User: The target is the protein Abitram.

Target sequence: MDCVKEQDPEATAPSVIDRYYTRWFRADMKEKPCEDHCVLQHSNRLCVVTLAETHPILQNGREIKSIDYKISNGCSRLNNKVSGKSKKGGQFLTEFAPLCKITCTDETEYTIYSCIRGRLLEVNESILEKPTLLLEKPSTEGYIAIILPKFEECKTITKDLLSREEFESVVSKRTVAQSLPS

Starting binder: QSPAELAESLAAKLPEEDREKFRQYIEAWKRRVGREPSNDEVYRLMGRFLMKVGEQRIQKEERERNQ

Computed backbone of the complex, before any changes:
Amino acid sequence: MDCVKEQDPEATAPSVIDRYYTRWFRADMKEKPCEDHCVLQHSNRLCVVTLAETHPILQNGREIKSIDYKISNGCSRLNNKVSGKSKKGGQFLTEFAPLCKITCTDETEYTIYSCIRGRLLEVNESILEKPTLLLEKPSTEGYIAIILPKFEECKTITKDLLSREEFESVVSKRTVAQSLPS
Amino acid sequence: QSPAELAESLAAKLPEEDREKFRQYIEAWKRRVGREPSNDEVYRLMGRFLMKVGEQRIQKEERERNQ
């Protein structure tokens, strides 16, 4: 009985994240099975987009080949400019705006999305230099982006998201459903 | 709202033990950059701070659990 590594599933263990944030989830993003995203919502309005720990990228030994915040030619989340009359702040995102593309060493490509509406404040450039941060510390140093919703929209941006309890129910049902054709 | 007022407003929403740490985090940024942060920069600093202290607390709890 060797307990060399902590590989617990997403259990109910207390988390520092829960002391600072409310966790919201979007399961099966864009109807792609298990491509789960997490939004960490702080009472100061900040929202942080991360992978949910159930995301395929974070499963058993996957390795990252590349991470790219350039969504298309002419659209990069690294060039976070505000178009129009004001040069303050960043790009405004819909709740389904792509943030980056992550390619694993097996060449599978995943697109990571904003999950919520708001102004893009920052993307995490550290994961470009050290992709293992995303694998090892997905809810902290491996975050994807920081988004600031409009003040008046803070309650509405989470209405279509799952609470932690709802998300856990979805995941629990998957272990039965994953043995069936999707 | 000035950047300084914003920074204090955001700090007030942190646990007590983290408030002075955030103030010091902003002061270190000011010394390194040589100017006051804008409101957007205050929010970015808060986001980075939260990720940093969150990781520190996770590591501490993992060490305590493994003792």
């Amino acid at each position: 009985m060797d307990c060399v590594k902590e590989q617990d599933p997403e259990a109910t263990a207390p988390s520092v994240i829960d002391r600072y944030y409310t966790r919201w989830f979007r399961a099966d993003m864009k109807e792609k099975p298990c491509e789960d995203h997490c939004v960490l919502q702080h009472s100061n309005r900040l929202c942080v987009v991360t992978l949910a720990e159930t995301h395929p990228i974070l499963q058993n030994g996957r390795e990252i080949k590349s991470i790219d915040y350039k969504i298309s030619n002419g659209c990069s989340r690294l060039n976070n400019k505000v178009s129009g009359k004001s040069k303050k702040g960043g790009q405004f995102l819909t709740e389904f705006a792509p943030l980056c593309k992550i390619t694993c060493t097996d060449e599978t490509e995943y697109t990571i999305y904003s999950c919520i509406r708001g102004r893009l404040l920052e993307v995490n450039e550290s994961i470009l230099e050290k992709p293992t941060l995303l694998l090892e510390k997905p809810s902290t140093e491996g975050y994807i982006a920081i988004i600031l919703p409009k003040f008046e929209e803070c309650k509405t941006i989470t209405k279509d998201l799952l609470s932690r309890e709802e998300f856990e129910s979805v995941v629990s049902k998957r272990t039965v459903a994953q043995s069936l054709p999707s | 709202q000035s950047p300084a007022e914003l920074a204090e407003s955001l700090a007030a929403k942190l646990p007590e033990e983290d408030r002075e740490k955030f103030r010091q985090y902003i002061e270190a940024w000011k010394r390194r950059v040589g100017r006051e942060p804008s409101n957007d920069e205050v929010y970015r600093l808060m986001g980075r701070f939260l990720m940093k202290v969150g990781e520190q607390r996770i590591q501490k709890e993992e060490r305590e659990r493994n003792q």

All structures and outcomes here are computed predictions, untested by experiment.

What happens with histidine in place of the binder's Arg44 and glutamine in place of its Glu55?

Reply: The pair is predicted to destabilize the complex severely. Arg44 normally hydrogen-bonds to the backbone of target Leu121, while Glu55 forms a salt bridge with target Lys137 and a hydrogen bond with Thr140. The variant cannot be placed reliably, so its contacts are unknown. The starting binder remains the parent sequence.

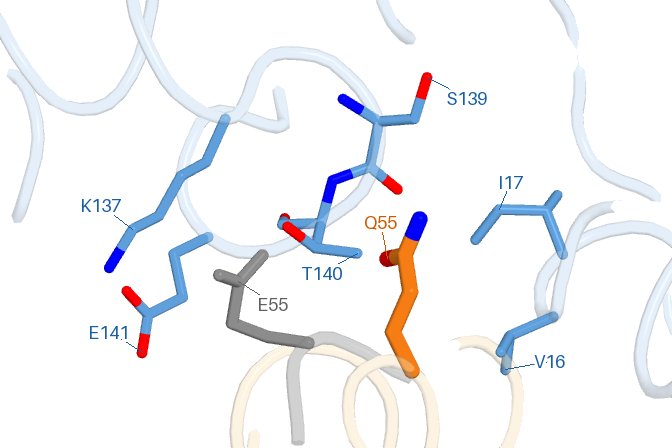
Glutamine in place of Glu55, overlaid on the parent's pose near target Lys137 and Thr140, with the old side chain gray, the new orange and the target blue. Here and below, any dashes link polar atoms that lie close in one sampled model; the description keeps to bonds found in a majority of the models.

User: What about phenylalanine in place of Asp18 and tryptophan in place of Glu61?

Reply: Strong destabilization is predicted again, with no trustworthy binding arrangement, so the parent stays. Phenylalanine cannot reproduce Asp18's hydrogen bond to target Tyr20, and tryptophan adds bulk where Glu61 grazes target Val16 and Arg19. Either could be responsible.

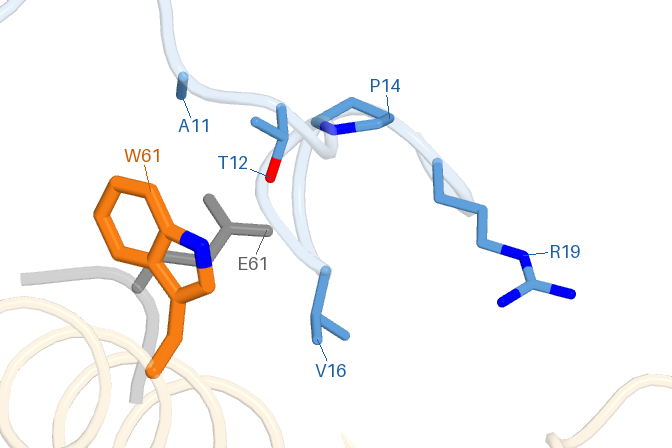
Tryptophan in place of Glu61, near target Val16 and Arg19.

User: And serine in place of Lys13, with alanine in place of Glu61?

Reply: These are predicted to stabilize the complex, and both enter the parent sequence. Lys13 rests against target Ser43 and Asn44, whereas serine's short polar side chain suits a hydrogen bond, and one forms with Asn44. Ala61 makes no lasting contact here. The new bond may help, but neither substitution is tested alone.

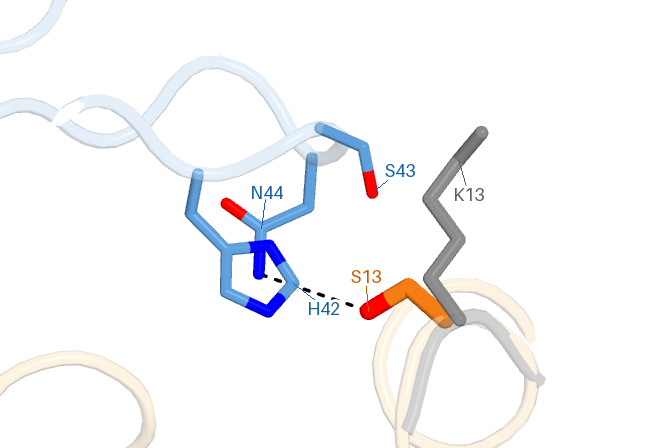
Serine in place of Lys13, near target Ser43 and Asn44.

User: What does isoleucine in place of Met51 do?

Reply: It is predicted to stabilize the complex and is carried forward. Methionine lies against target Tyr21, Val48, Thr140 and Tyr143, while isoleucine meets Thr140, Glu141 and Tyr143. A branched, less flexible hydrophobic side chain may settle more readily into this patch.

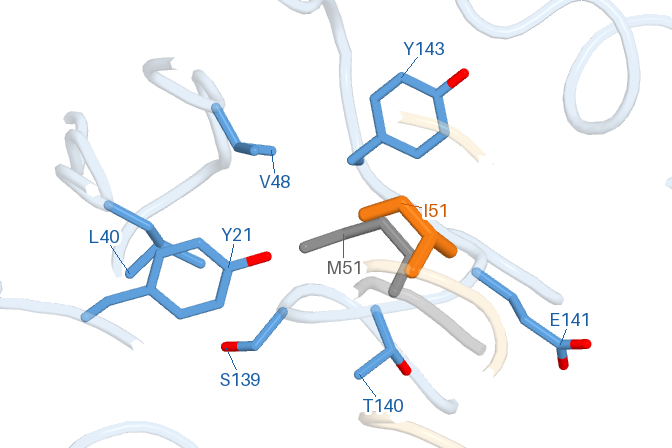
Isoleucine in place of Met51, near target Thr140, Glu141 and Tyr143.

User: How about leucine in place of Tyr43 and valine in place of Gly54?

Reply: The prediction is a more stable complex, so both join the parent. Leucine gives up tyrosine's hydrogen bond to target Arg45 and most of its packing against Leu46, Leu121 and Leu148. Valine, however, reaches target Ile17, Tyr20 and Thr140, where glycine offers almost nothing. Filling that space plausibly helps, though the two effects are not separated.

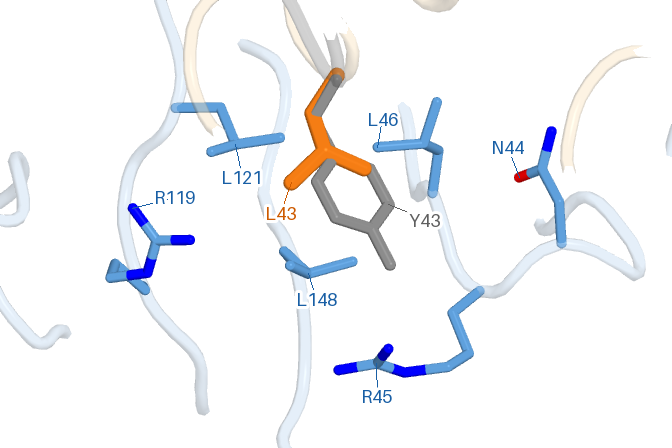
Leucine in place of Tyr43, near target Leu46, Leu121 and Leu148.

User: Arginine in place of Glu64?

Reply: Predicted stability is essentially unchanged, and the parent is kept. Glutamate has no persistent partner. Arginine reaches target Gln7, but that peripheral contact seems to add little.

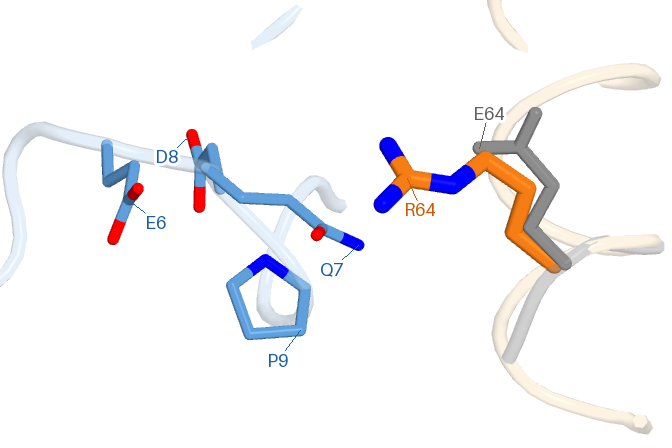
Arginine in place of Glu64, near target Gln7.

User: What about tyrosine in place of Glu17?

Reply: This round is predicted to be neutral, leaving the parent as it is. Glu17 pairs with target Arg19 but sits near the like-charged Glu6. Tyrosine leans on that glutamate, which also gains a salt bridge with binder Lys21. Gains and losses may cancel.

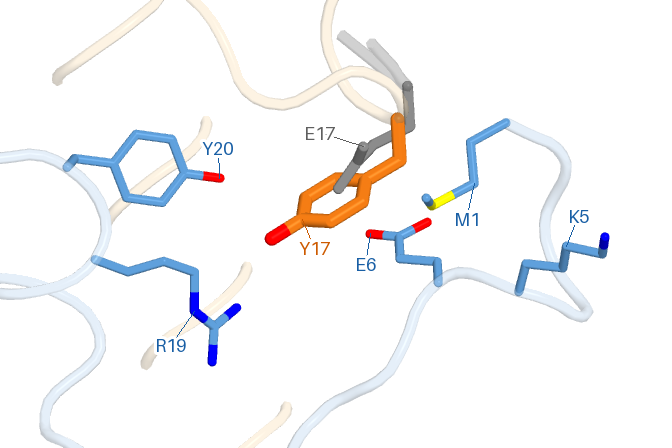
Tyrosine in place of Glu17, near target Glu6 and Arg19.

User: And tryptophan in place of both Asp40 and Glu41?

Reply: The complex is predicted to be about as stable, so neither is adopted. Trp40 trades a salt bridge with target Arg119 for packing against Gly89, Gly90, Leu120 and Leu121. Trp41 finds no steady partner, so the extra bulk appears merely tolerated.

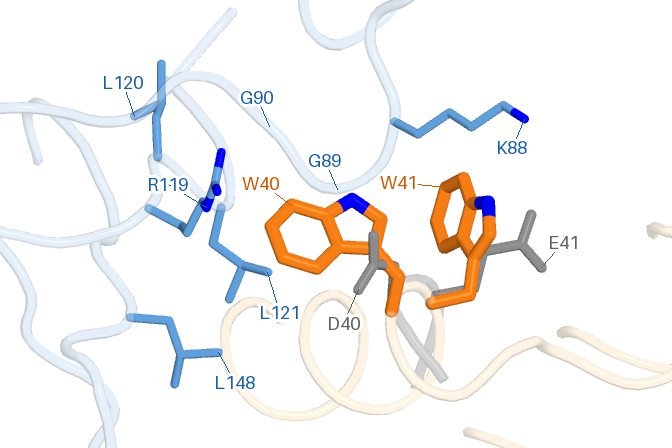
Tryptophan in place of Asp40 and Glu41, near target Gly89, Arg119 and Leu121.

User: Serine in place of Asp40?

Reply: No real change in stability is predicted, and the parent stands. Serine loses the salt bridge to target Arg119 without replacing it, suggesting that this charge pair contributes little overall.

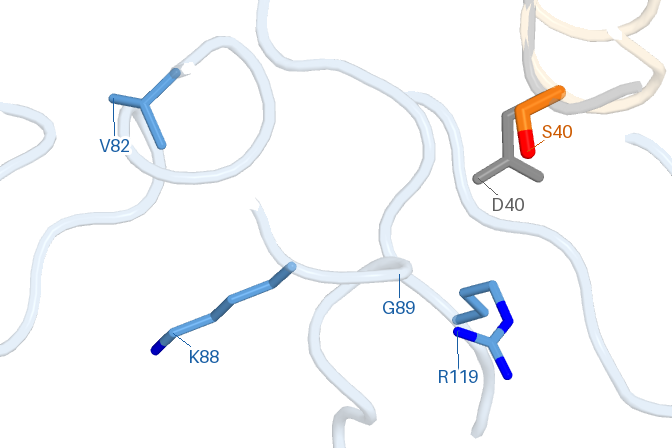
Serine in place of Asp40, near target Arg119.

User: What follows from aspartate in place of Arg48?

Reply: It is predicted to destabilize the complex greatly and is dropped. Arginine lies along target Glu122 and forms a salt bridge with it. The shorter aspartate loses both interactions and carries the same charge as Glu122. This pairing appears to matter far more than Asp40's.

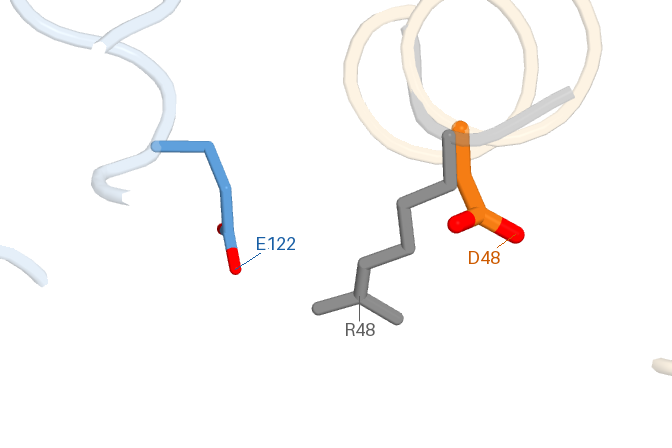
Aspartate in place of Arg48, near target Glu122.

User: Glutamate in place of Asp18, with lysine in place of Arg44?

Reply: Modelled stability holds level, and the parent is retained. Both substitutions conserve charge. Glu18 keeps the hydrogen bond and packing with target Tyr20, while Lys44 exchanges the backbone bond to target Leu121 for packing against Leu121 and Glu122.

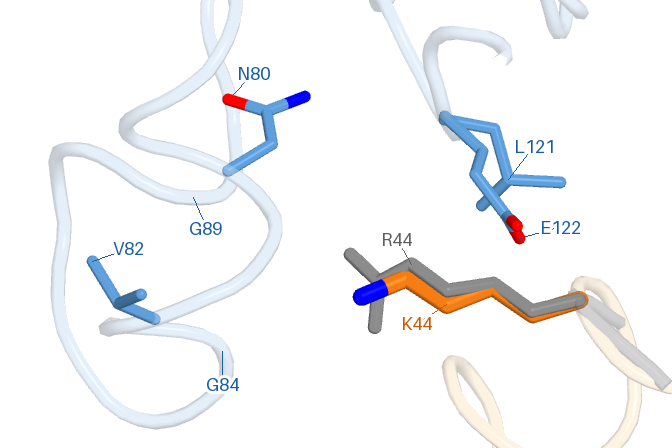
Lysine in place of Arg44, near target Leu121 and Glu122.

User: How about isoleucine in place of Val54 and lysine in place of Glu55?

Reply: Together they are predicted to destabilize the complex, so neither is kept. Ile54 still touches target Tyr20 but shifts from Ile17 and Thr140 to Val16 and Tyr21. Lys55 pairs with target Glu141, losing the links to Lys137 and Thr140. Both thus leave Thr140, which may explain the cost.

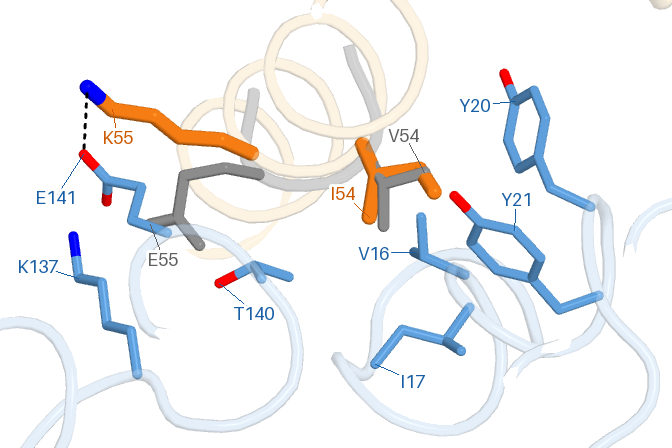
Isoleucine in place of Val54 and lysine in place of Glu55, near target Tyr20, Thr140 and Glu141.

User: And glutamine in place of Glu55 alone?

Reply: It is predicted neither to stabilize nor to destabilize the complex appreciably, and the parent stays. Glutamine preserves the packing and the hydrogen bond to target Thr140, so the salt bridge with Lys137 looks dispensable. This points to binder His44 as the first round's likely problem, although the parent has since changed.

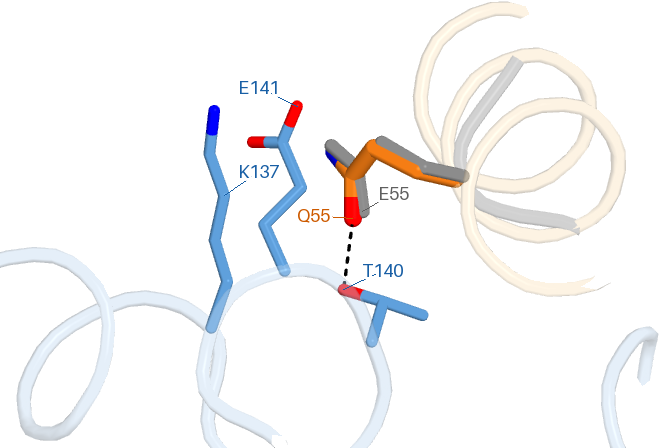
Glutamine in place of Glu55, near target Lys137, Thr140 and Glu141.

User: What if glutamine in place of Glu55 comes with phenylalanine in place of Arg44?

Reply: That combination is predicted to destabilize the complex and is set aside. Since glutamine alone is neutral, phenylalanine is the likely cause. It touches target Val82 and Glu122 but loses the backbone bond to Leu121. Lysine loses that bond too without apparent penalty, so a flexible, positive side chain may be what counts.

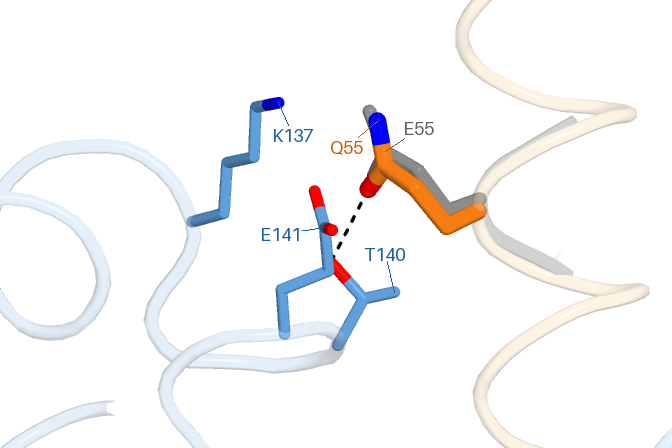
Glutamine in place of Glu55, beside target Lys137, Thr140 and Glu141.

User: Lysine in place of Ser13, with threonine in place of Ser38?

Reply: Predicted stability barely moves, so the parent continues. Lysine touches target Asn44 without serine's hydrogen bond, and neither residue at binder position 38 engages the target. This weakens the case that Ser13 drives the third round's gain, which the contacts leave unexplained.

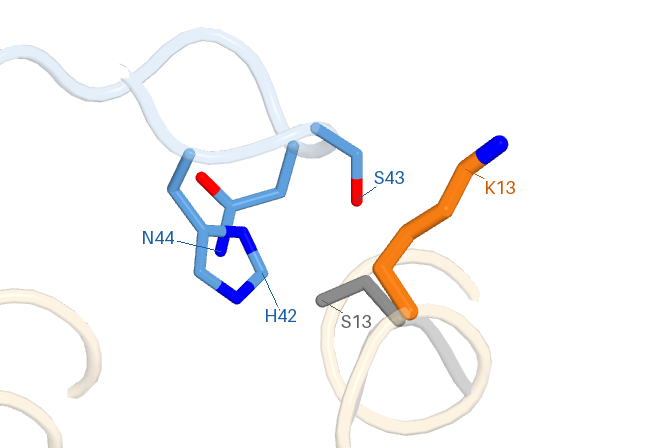
Lysine in place of Ser13, near target Asn44.

User: What about aspartate in place of Pro15 and tyrosine in place of Ile51?

Reply: A large destabilization is predicted, and both are discarded. Asp15 swaps proline's packing against target Tyr20 for a salt bridge with Arg19. Tyr51 keeps target Val48, Thr140 and Tyr143 but loses Glu141. Binder Ser13 and Asp18 also lose interactions, so the loop between them may shift, or tyrosine may be too bulky.

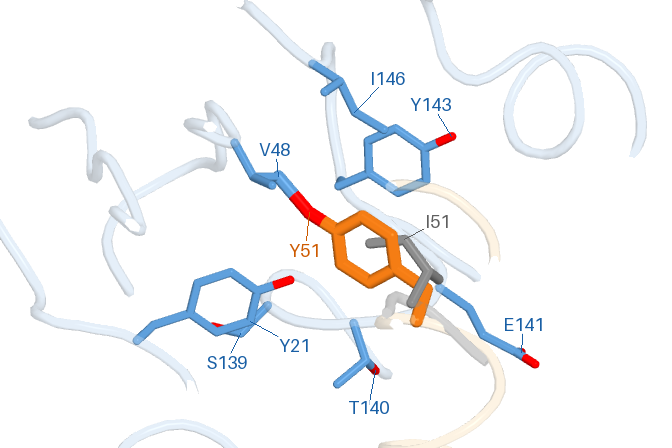
Tyrosine in place of Ile51, near target Val48, Thr140 and Tyr143.

User: Isoleucine in place of Arg65?

Reply: The complex is expected to be about equally stable, and the substitution is not taken up. Arginine hydrogen-bonds to the backbone of target Ala11, which isoleucine only brushes, so that bond seems optional.

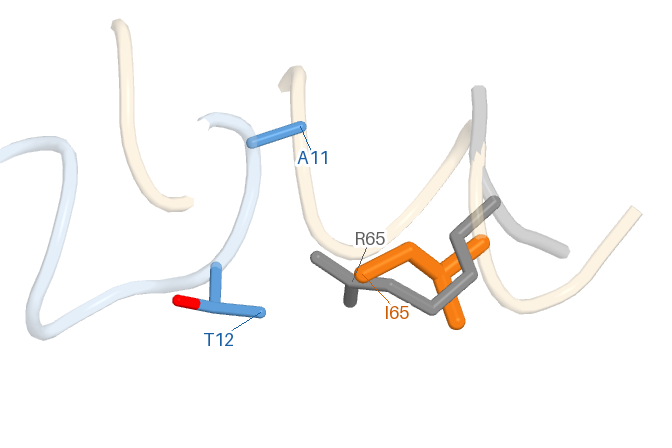
Isoleucine in place of Arg65, near target Ala11.

User: Which design comes out best, and what does this target want?

Reply: The best is the parent sequence from the fifth round: QSPAELAESLAASLPEEDREKFRQYIEAWKRRVGREPSNDEVLRLMGRFLIKVVEQRIQKAERERNQ

It carries Ser13, Leu43, Ile51, Val54 and Ala61, and is predicted to form a far more stable complex than the starting binder.

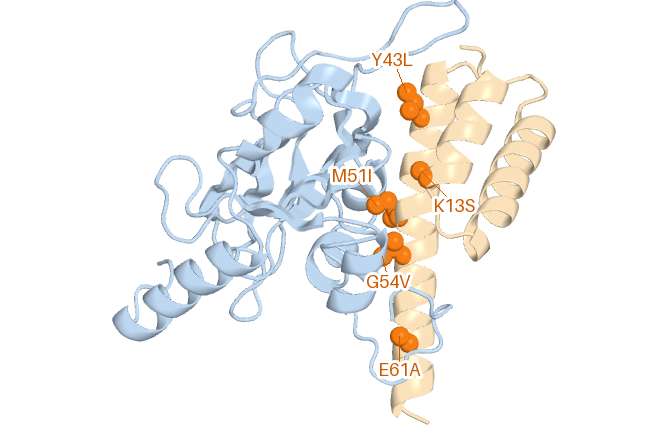
The final complex, with the target pale blue, the binder pale orange and side chains that differ from the start as orange spheres.

The predictions favor a hydrophobic face on the binder's third helix, with compact, branched side chains at 51 and 54. Ile51 meets target Val48, Thr140 and Tyr143, and Val54 meets target Ile17, Tyr20 and Thr140. They also favor arginine at 48, opposite target Glu122, and arginine or lysine at 44, beside target Leu121. Position 55 accepts glutamate or glutamine, both of which hydrogen-bond to target Thr140. Binder Pro15 and an acidic residue at 18 engage target Tyr20 and look worth keeping, though neither is tested alone.

The predictions disfavor aspartate at 48 and, apparently, rings at 44. Paired substitutions also suggest caution with bulky aromatics at 18, 51 or 61, and with isoleucine at 54 alongside lysine at 55. The substitutions tried at 17, 40, 41, 64 and 65 make little predicted difference.